The target is a MarR family transcriptional regulator from Mycobacteriales.

Target sequence: MEQATEPIPAGERLADIVVAVSRLNRLAGVIGGVDLPHAVMRALGTLDEYGALRISEFARIDRCSQPSATALIARLTEAGLATRTKDPGDSRAVVVTLTPAGRARLAAARENLGNSLAARLSDFDPVALTRLSADLDDLIGALKKHS

Starting binder sequence: SNNFTPREMVNLIKVLIWEYKEALKAGKSKKAEEIKEEIKELLSLLDRAVKLDKAPDVDEEEYKKIQKEVKEKLSQ

In silico complex, binder last:
């Protein structure tokens, strides 16, 4: 439970955390339980986290080419999960947002993933899960404030 | 014209297969057929890139897997 009280290189600890999260994400993908392609799940998550985004901003955050971002957004729009609107503050700009259906589909996919993972962790301490989730949220929040 | 890298073609084909299945579930046969043709066009471009050794970011196992998935999912 308790963290180390001695100085530990913060950079090394942060790198270890990122590696562990990456491994967890890959394992979650193998375990499955989500009826969406990885690219779709990631895109819905990006739009949920950042809100309205221009396609160029989406491409930068998702680290894909603008043609790829455009194609993916077009598919989400066709599926009713996202929509393009003009930016009220700049009528020359188009932004992408989740629709209510997009938010609902993301929530359902996250719930299915969580249920699939929980089925494999019946012996894992639920208090530890709560603490881990809160600490990761705090870390992410701290990193966003310094950007 | 096609601006996709071979890696992006693989990713888009997977998304289009998902859309194809969704269209079939919704009873949108005309839409599903349009998506099927788009999948075939992208796979043809990917096949050409692989044949010309211009797809270093897509290994042979992944290429074979996507070919099989397209064949199976589009009711070959």
């Amino acid at each position: 439970m308790e963290q180390a009280t001695e100085p530990i290189p913060a950079g090394e600890r942060l790198a270890d955390i990122v590696v562990a999260v990456s491994r967890l994400n890959r394992l979650a993908g193998v375990i499955g339980g989500v009826d969406l392609p990885h690219a779709v799940m990631r895109a819905l998550g990006t739009l949920d986290e950042y809100g309205a985004l221009r396609i160029s901003e989406f491409a930068r955050i998702d680290r894909c080419s603008q043609p790829s971002a455009t194609a993916l957004i077009a598919r989400l729009t066709e599926a009713g999960l996202a929509t393009r609107t003009k930016d009220p503050g700049d009528s020359r700009a188009v932004v992408v947002t989740l629709t209510p259906a997009g938010r609902a589909r993301l929530a359902a996919a996250r719930e299915n993933l969580g249920n699939s993972l929980a089925a494999r962790l019946s012996d894992f301490d639920p208090v530890a899960l709560t603490r881990l989730s809160a600490d990761l949220d705090d870390l992410i929040g701290a990193l966003k404030k310094h950007s | 014209s096609n601006n996709f890298t071979p890696r992006e073609m693989v990713n888009l084909i997977k998304v289009l297969i998902w859309e194809y299945k969704e269209a079939l579930k919704a009873g949108k046969s005309k839409k599903a057929e349009e998506i099927k043709e788009e999948i075939k066009e992208l796979l043809s471009l990917l096949d050409r890139a692989v044949k010309l050794d211009k797809a270093p970011d897509v290994d042979e196992e992944e290429y074979k897997k996507i070919q099989k998935e397209v064949k199976e999912k589009l009711s070959q």

All structures and binding effects described here are computed rather than measured.

Trial 1 combines L12M, E38Q, S44P and K71A in the binder, for a predicted gain. In helix 1, L12 rests against target A71, while the longer M12 also reaches target R75. In helix 2, Q38 replaces a salt bridge to R75 with a hydrogen bond. Binder positions 44 and 71 make no lasting contact in either form, and binder E8 gains a hydrogen bond to the backbone of target S65. No single mutation can be credited, and all four enter the running best.

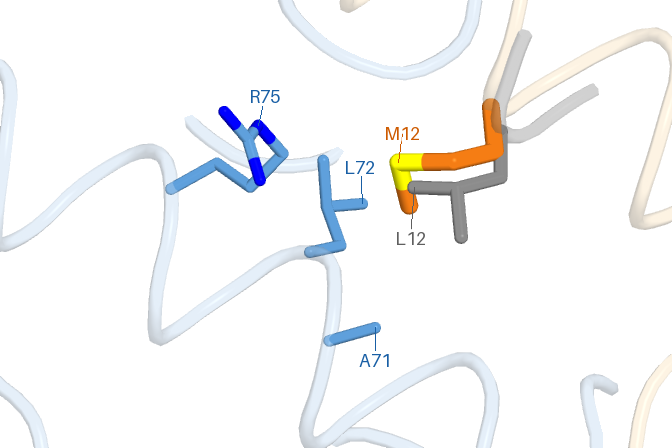
L12M beside target A71, L72 and R75, with the old side chain gray, the new one orange and target residues blue. Only one of the repeated predictions is pictured each time, with dashes for its possible hydrogen bonds; the description keeps to bonds found in a majority of the models.

Trial 2 makes N3Y alone, which is predicted to be beneficial. In the binder's N-terminal loop, N3 lies against target P67, whereas Y3 hydrogen-bonds through its backbone to target S65. Binder E8 now nestles against S65, M12 reaches target L72, and the backbone of binder L74 bonds to target R75. These scattered changes suggest that tyrosine helps by adjusting how the binder sits. Y3 is carried forward.

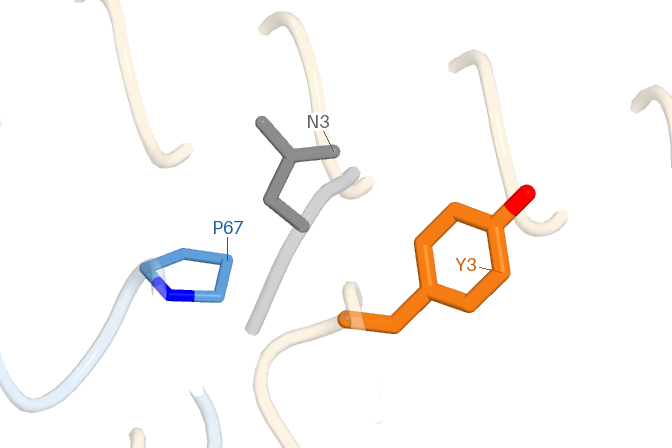
N3Y beside target P67.

Trial 3 introduces M12L, E34A and D53A, which together are expected to help. The restored L12 keeps target A71 and L72 but gives up R75. Meanwhile, binder V15 picks up R75 and binder F4 picks up A71. Positions 34 and 53, in helix 2, have no persistent target contact before or after. Leucine may fit its neighbors better, though the two alanines could also contribute. This variant becomes the running best.

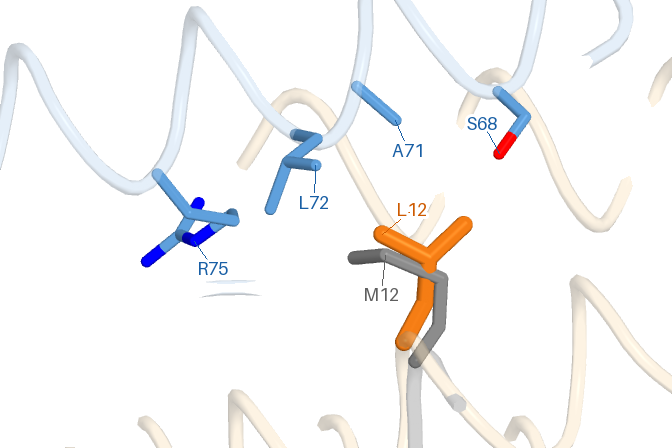
M12L with target S68, A71, L72 and R75.

Trial 4 tests F4Y, E19F and E22K and gives a large predicted loss. Binder F4 covers target P67, S68 and A71, but Y4 no longer reaches A71. In helix 1, F19 lies against target R75 and A79 without the salt bridge that E19 makes to R75. K22 loses the salt bridge from E22 to target R105, although it also ends an unfavorable approach to target D35. Poorer loop packing and lost charge pairs are both plausible causes, and none of the mutations is kept.

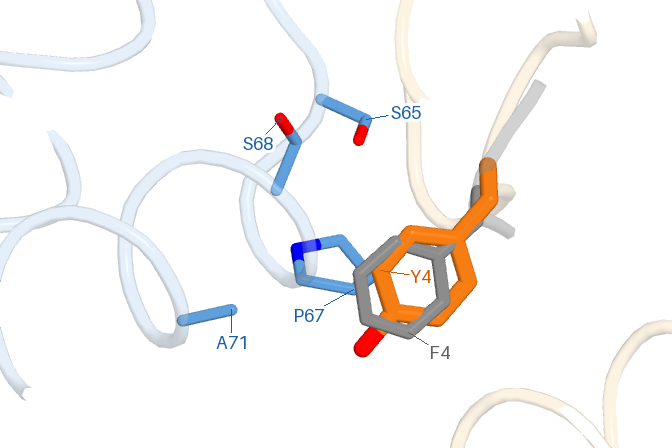
F4Y with target S65, P67, S68 and A71.

In trial 5, F4A, L12N, E22Q and L74N are predicted to destabilize the complex greatly. The small A4 only grazes target S65, P67 and S68, and the polar N12 loses leucine's close fit with target A71 and L72. Q22 gives up the salt bridge to target R105, while N74 in helix 3 preserves the contacts of L74. Removing two hydrophobic side chains from around A71 probably accounts for much of the loss. The running best stands.

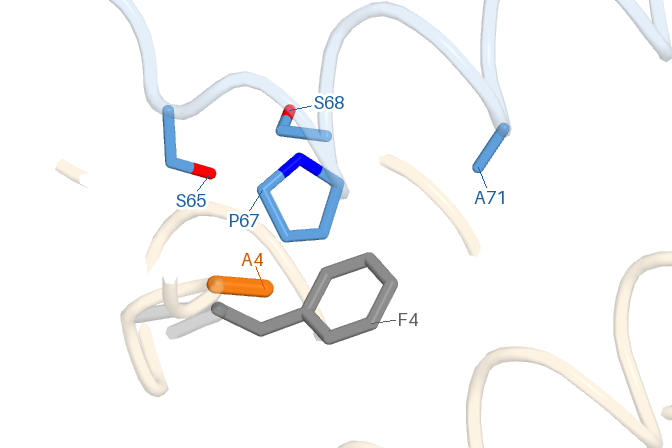
F4A with target S65, P67, S68 and A71.

Trial 6, with F4M, E8T, V15D and W18M, is far inferior by the score and is discarded. The variant cannot be placed reliably on the target, so only the old contacts offer clues. Besides F4, the mutations replace E8, which hydrogen-bonds to target S65, and V15 and W18, which share target P37 and V40. W18 also covers target L36 and bonds to the backbone of D35. Aspartate at position 15 would put a charge against a largely nonpolar patch, one of several possible costs.

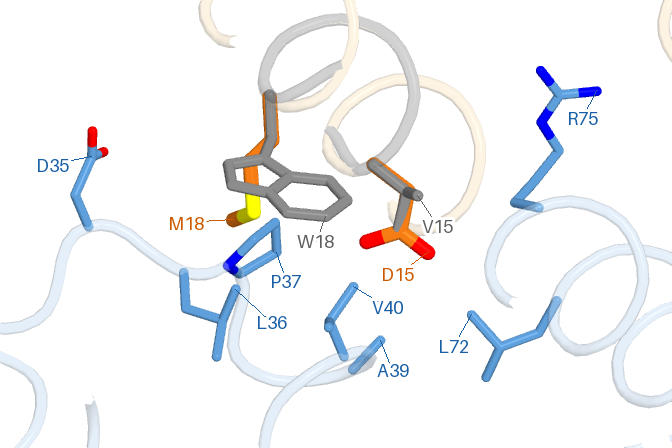
W18M and V15D, with the variant laid onto the earlier design's pose, near target D35, L36, P37, A39, V40, L72 and R75.

Trial 7 brings together N2M, W18M and E19W, which are predicted to be strongly deleterious and are dropped. The modelled binding position is again uncertain. In the running best, N2 only brushes target P67, whereas W18 spans target L36, P37 and V40, and E19 pairs with R75. Methionine has neither the broad face nor the ring NH of tryptophan, so W18M is a likely contributor, though its effect is not isolated.

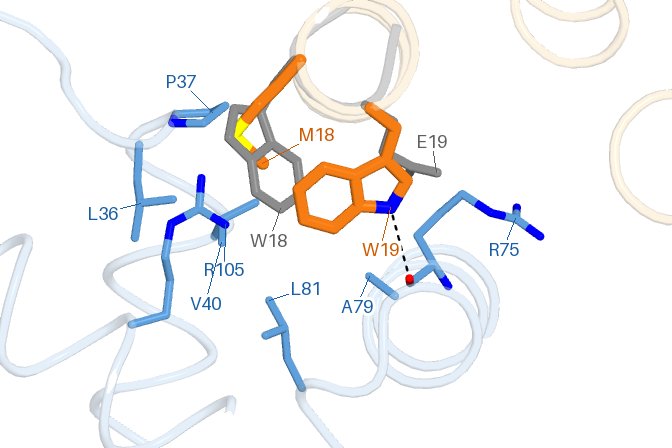
W18M and E19W with target L36, P37, V40, R75, A79, L81 and R105.

Trial 8 makes S1Y, F4Y, W18Y and K31H, and the result is a large predicted loss. Binder Y1 keeps the backbone hydrogen bond to target Q66 and adds contact with C64 and S65, but Y4 again misses A71. Y18 retains target L36 and P37 and bonds to R105, while losing V40 and the D35 backbone. In helix 2, H31 forfeits the salt bridge to target E78, and the bond from binder L74 to R75 also disappears. The new contacts apparently cannot repay these losses, so the running best is unchanged.

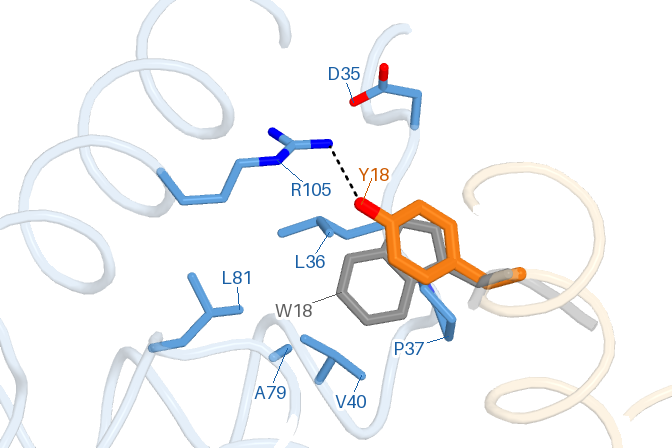
W18Y with target D35, L36, P37, V40, A79, L81 and R105.

In trial 9, F4D, L12F, L16F and Q38M are expected to hurt considerably and are not adopted. D4 loses the phenyl ring's hold on target P67, S68 and A71, and binder residues 1 and 3 lose their backbone bonds to target Q66 and S65. F12 keeps target A71 and L72 and adds S68, F16 stays against R75 as L16 did, and M38 loses a marginal contact with R75. The pattern suggests that F4 holds the N-terminal loop in place, although the bulkier rings on helix 1 may also interfere.

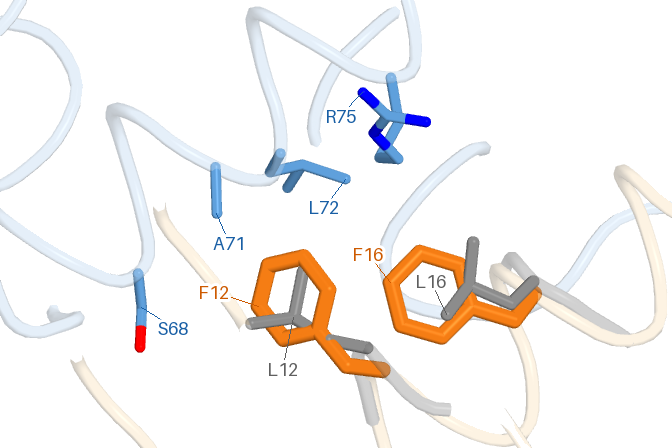
L12F and L16F with target S68, A71, L72 and R75.

Trial 10 changes helix 1 with K14L, L16G and E22Q, and is inferior by the score. Position 14 only skims target P37 in either form. G16 loses most of leucine's contact with target R75, and Q22 cannot form the salt bridge to R105. Binder N11 gains contact with target A39 and Q38 bonds to R75, but binder L74 loses its bond to that arginine. Glycine's tendency to loosen helices may add to the cost. The variant is set aside.

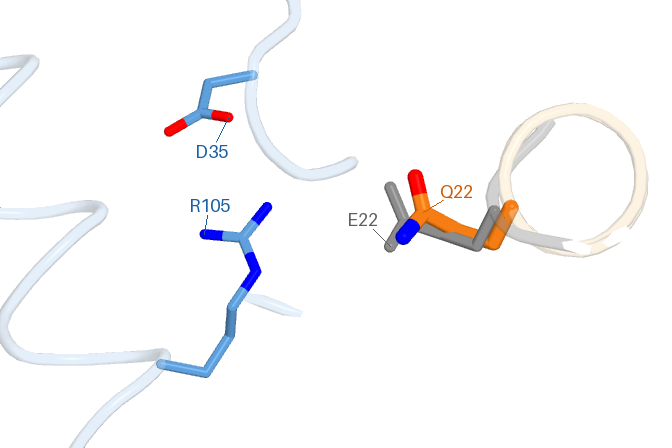
E22Q with target D35 and R105.

Trial 11 applies L12Y, L16R, E19L and Q38A, which are predicted to destabilize the complex markedly. Y12 hydrogen-bonds to target R75 but leaves L72. R16 brings a positive charge close to R75 just as L19 removes the compensating negative one, and A38 is out of reach. Binder F4 also loses target A71, and V15 shifts from R75 to L72. Repulsion around the arginine and disturbed packing are reasonable explanations. The running best remains in place.

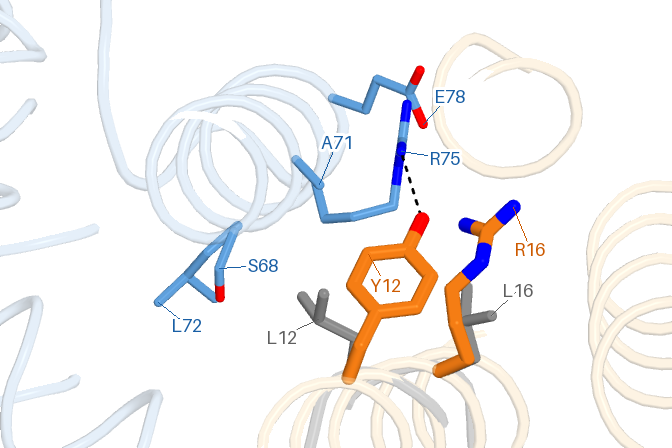
L12Y and L16R with target S68, A71, L72, R75 and E78.

Trial 12 tests N2L alone, and it is predicted to be neutral. Both asparagine and leucine make only glancing contact with target P67, so the added hydrophobic surface seems to find little to bury against. The running best keeps N2.

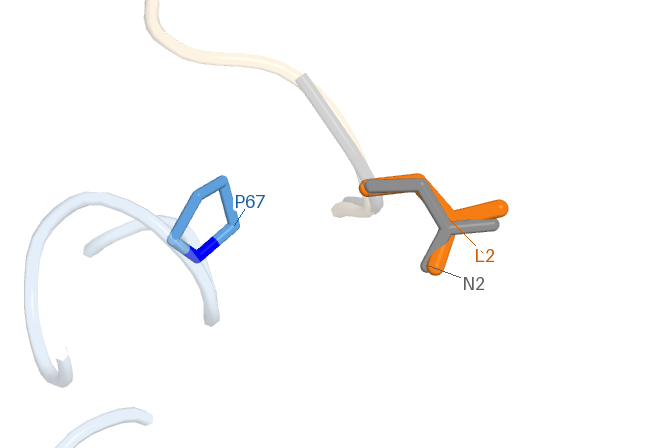
N2L beside target P67.

Trial 13 combines F4Y, E8D, L12P and E19T for a large predicted loss, with no dependable model of the complex. Aspartate is one carbon shorter than E8 and may not reach its hydrogen-bond partners on target S65. Proline lacks a backbone NH and could distort helix 1 just where L12 meets target A71 and L72. These remain inferences from the old contacts, and all four mutations are dropped.

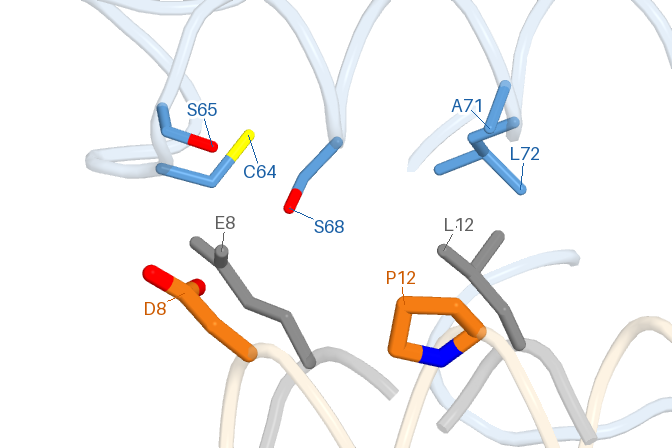
E8D and L12P with target C64, S65, S68, A71 and L72.

In trial 14, the single mutation E19Q brings no appreciable predicted change. Glutamine gives up the salt bridge to target R75 but still lies along that residue and hydrogen-bonds to both its side chain and its backbone. A negative charge therefore appears dispensable here when a polar side chain of similar length takes over. The losses in trials 4, 7, 11 and 13 are thus hard to attribute to this charge alone. E19 is retained.

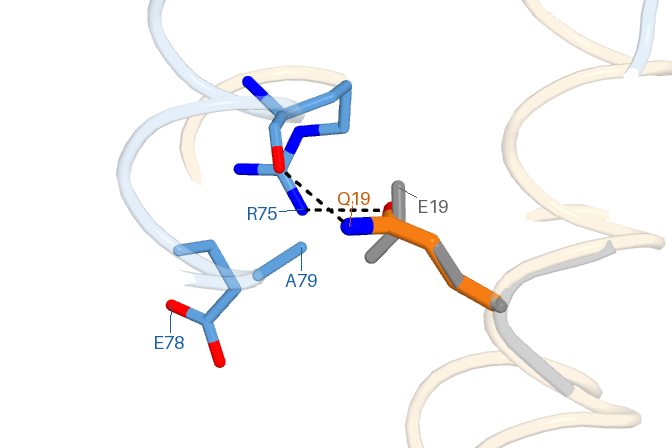
E19Q with target R75, E78 and A79.

Trial 15 makes N2I, which is expected to hurt. Like asparagine and leucine, isoleucine has only slight contact with target P67, so the contacts do not explain the result. Its branch next to the backbone might restrict the loop in a way that leucine does not. The running best again keeps N2.

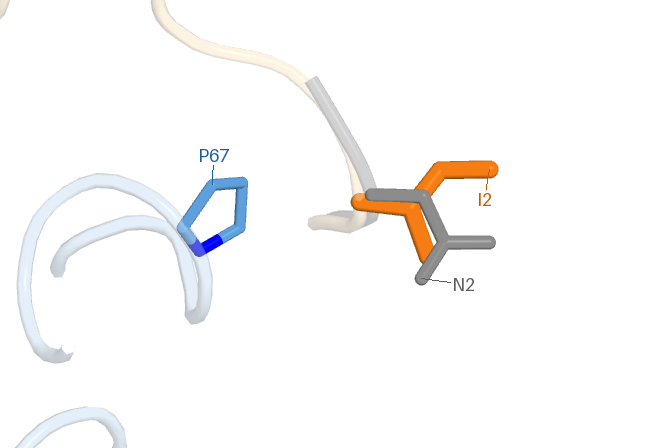
N2I beside target P67.

Trial 16 introduces V15F alone, and it is predicted to be strongly deleterious. Binder V15 fits against target P37, V40 and R75. The phenyl ring keeps V40 and R75 and reaches L72 and L76, but leaves P37. Binder N11 and Q67 gain contacts with target A39 and P67, respectively. However, binder L12 loses target L72, W18 loses V40, and K31 loses its salt bridge to E78. The ring appears too large for the site, displacing its neighbors from their partners. Valine stays.

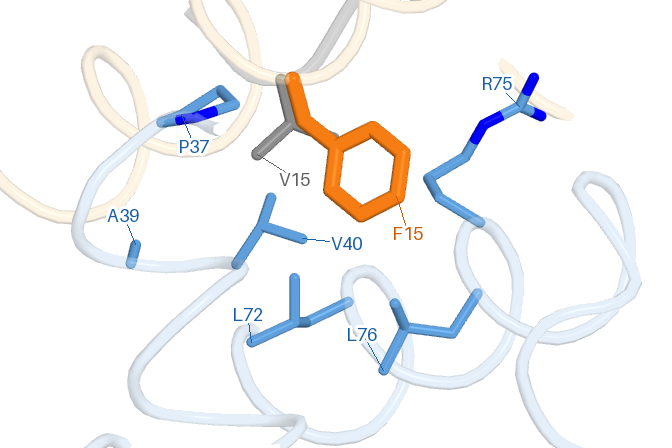
V15F with target P37, A39, V40, L72, R75 and L76.

Trial 17, comprising N2F, E8R, K25V and Q38M, is far inferior by the score. R8 abandons target S65 and S68 for C64 and the backbone of R63. F2 has no lasting contact, and binder S1 loses its backbone bond to target Q66. V25 removes the salt bridge from K25 to target D35, and binder K31 trades its salt bridge with E78 for a backbone hydrogen bond. Added contacts from M38 to target R75 and from W18 to R105 apparently do not offset the disrupted polar network. The variant is not carried forward.

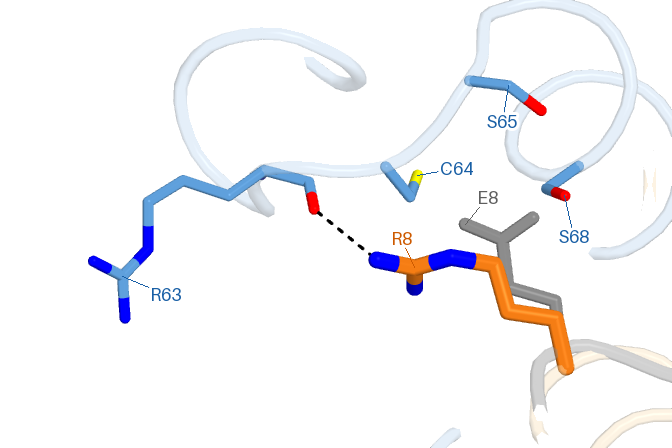
E8R with target R63, C64, S65 and S68.

Trial 18 makes L74F in binder helix 3 and is predicted to be neutral. Phenylalanine rests against target A71 as leucine does, while the backbone hydrogen bond to target R75 disappears. Either that bond contributes little or the larger ring compensates for it. The running best retains L74.

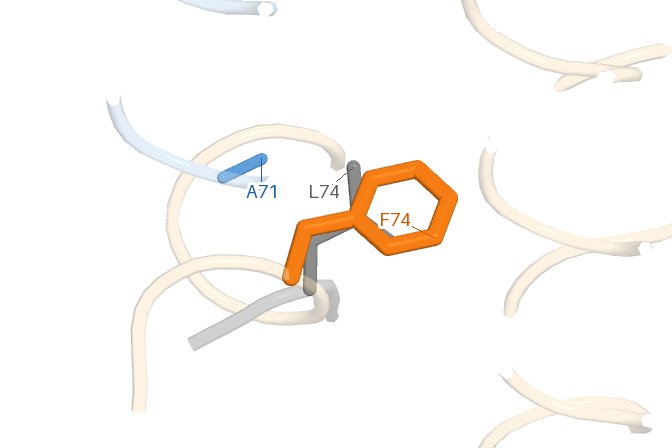
L74F beside target A71.

In trial 19, E8A, L12R and K14N together produce a large predicted loss, and the binder's placement becomes uncertain. Alanine cannot make the side-chain hydrogen bonds from E8 to target S65. Arginine would bring a charge to the nonpolar site on target A71 and L72, near the positive R75. Since K14 only brushes target P37, the other two mutations are the likelier causes. None is kept.

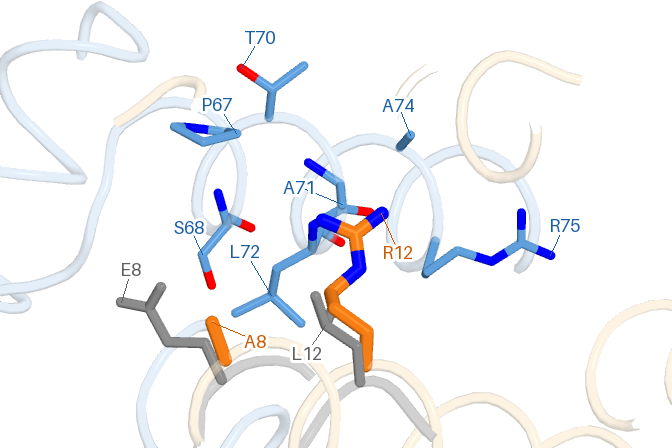
E8A and L12R, with the variant laid onto the earlier design's pose, near target P67, S68, T70, A71, L72, A74 and R75.

The overall best is the design from trial 3, which carries N3Y, E34A, E38Q, S44P, D53A and K71A. It is far superior to the starting binder by the score, and its interface is predicted with confidence.

Final binder sequence: SNYFTPREMVNLIKVLIWEYKEALKAGKSKKAEAIKEQIKELLPLLDRAVKLAKAPDVDEEEYKKIQKEVAEKLSQ

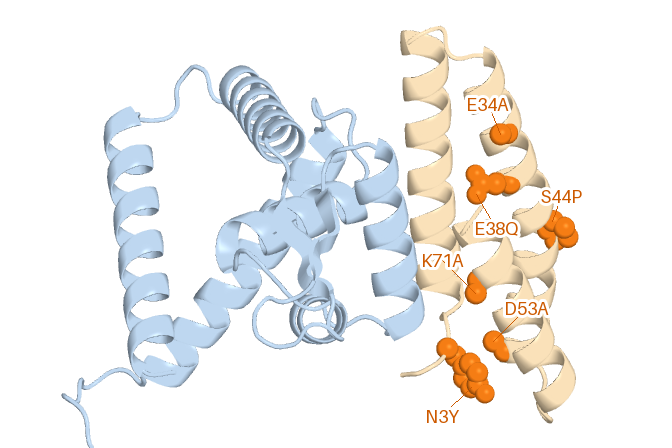
The whole final complex, with the target pale blue, the binder pale orange and side chains that differ from the start shown as orange spheres.

For this target, the predictions favor a closely fitted hydrophobic core on binder helix 1 and the loop before it. That means phenylalanine at position 4 against target P67, S68 and A71, and leucine or possibly methionine at 12 against A71 and L72. It also means a compact valine at 15 against P37, V40 and R75, leucine at 16 against R75, and tryptophan at 18 across L36, P37 and V40. Tyrosine is favored over asparagine at position 3.

Around this core, the predictions favor glutamate at binder position 8 to hydrogen-bond with target S65, and either glutamate or glutamine at 19 to engage R75. The best design also pairs binder E22, K25 and K31 with target R105, D35 and E78, respectively. Binder position 74 accepts leucine or phenylalanine, and position 2 accepts asparagine or leucine.

The clearest things to avoid are a bulky ring at binder position 15 and, less severely, isoleucine at 2, since each is tested alone. The predictions also disfavor variants that replace F4, E8 or W18, put polar, aromatic or helix-breaking residues at 12, or place positive charge beside target R75, though that evidence comes from combined mutations.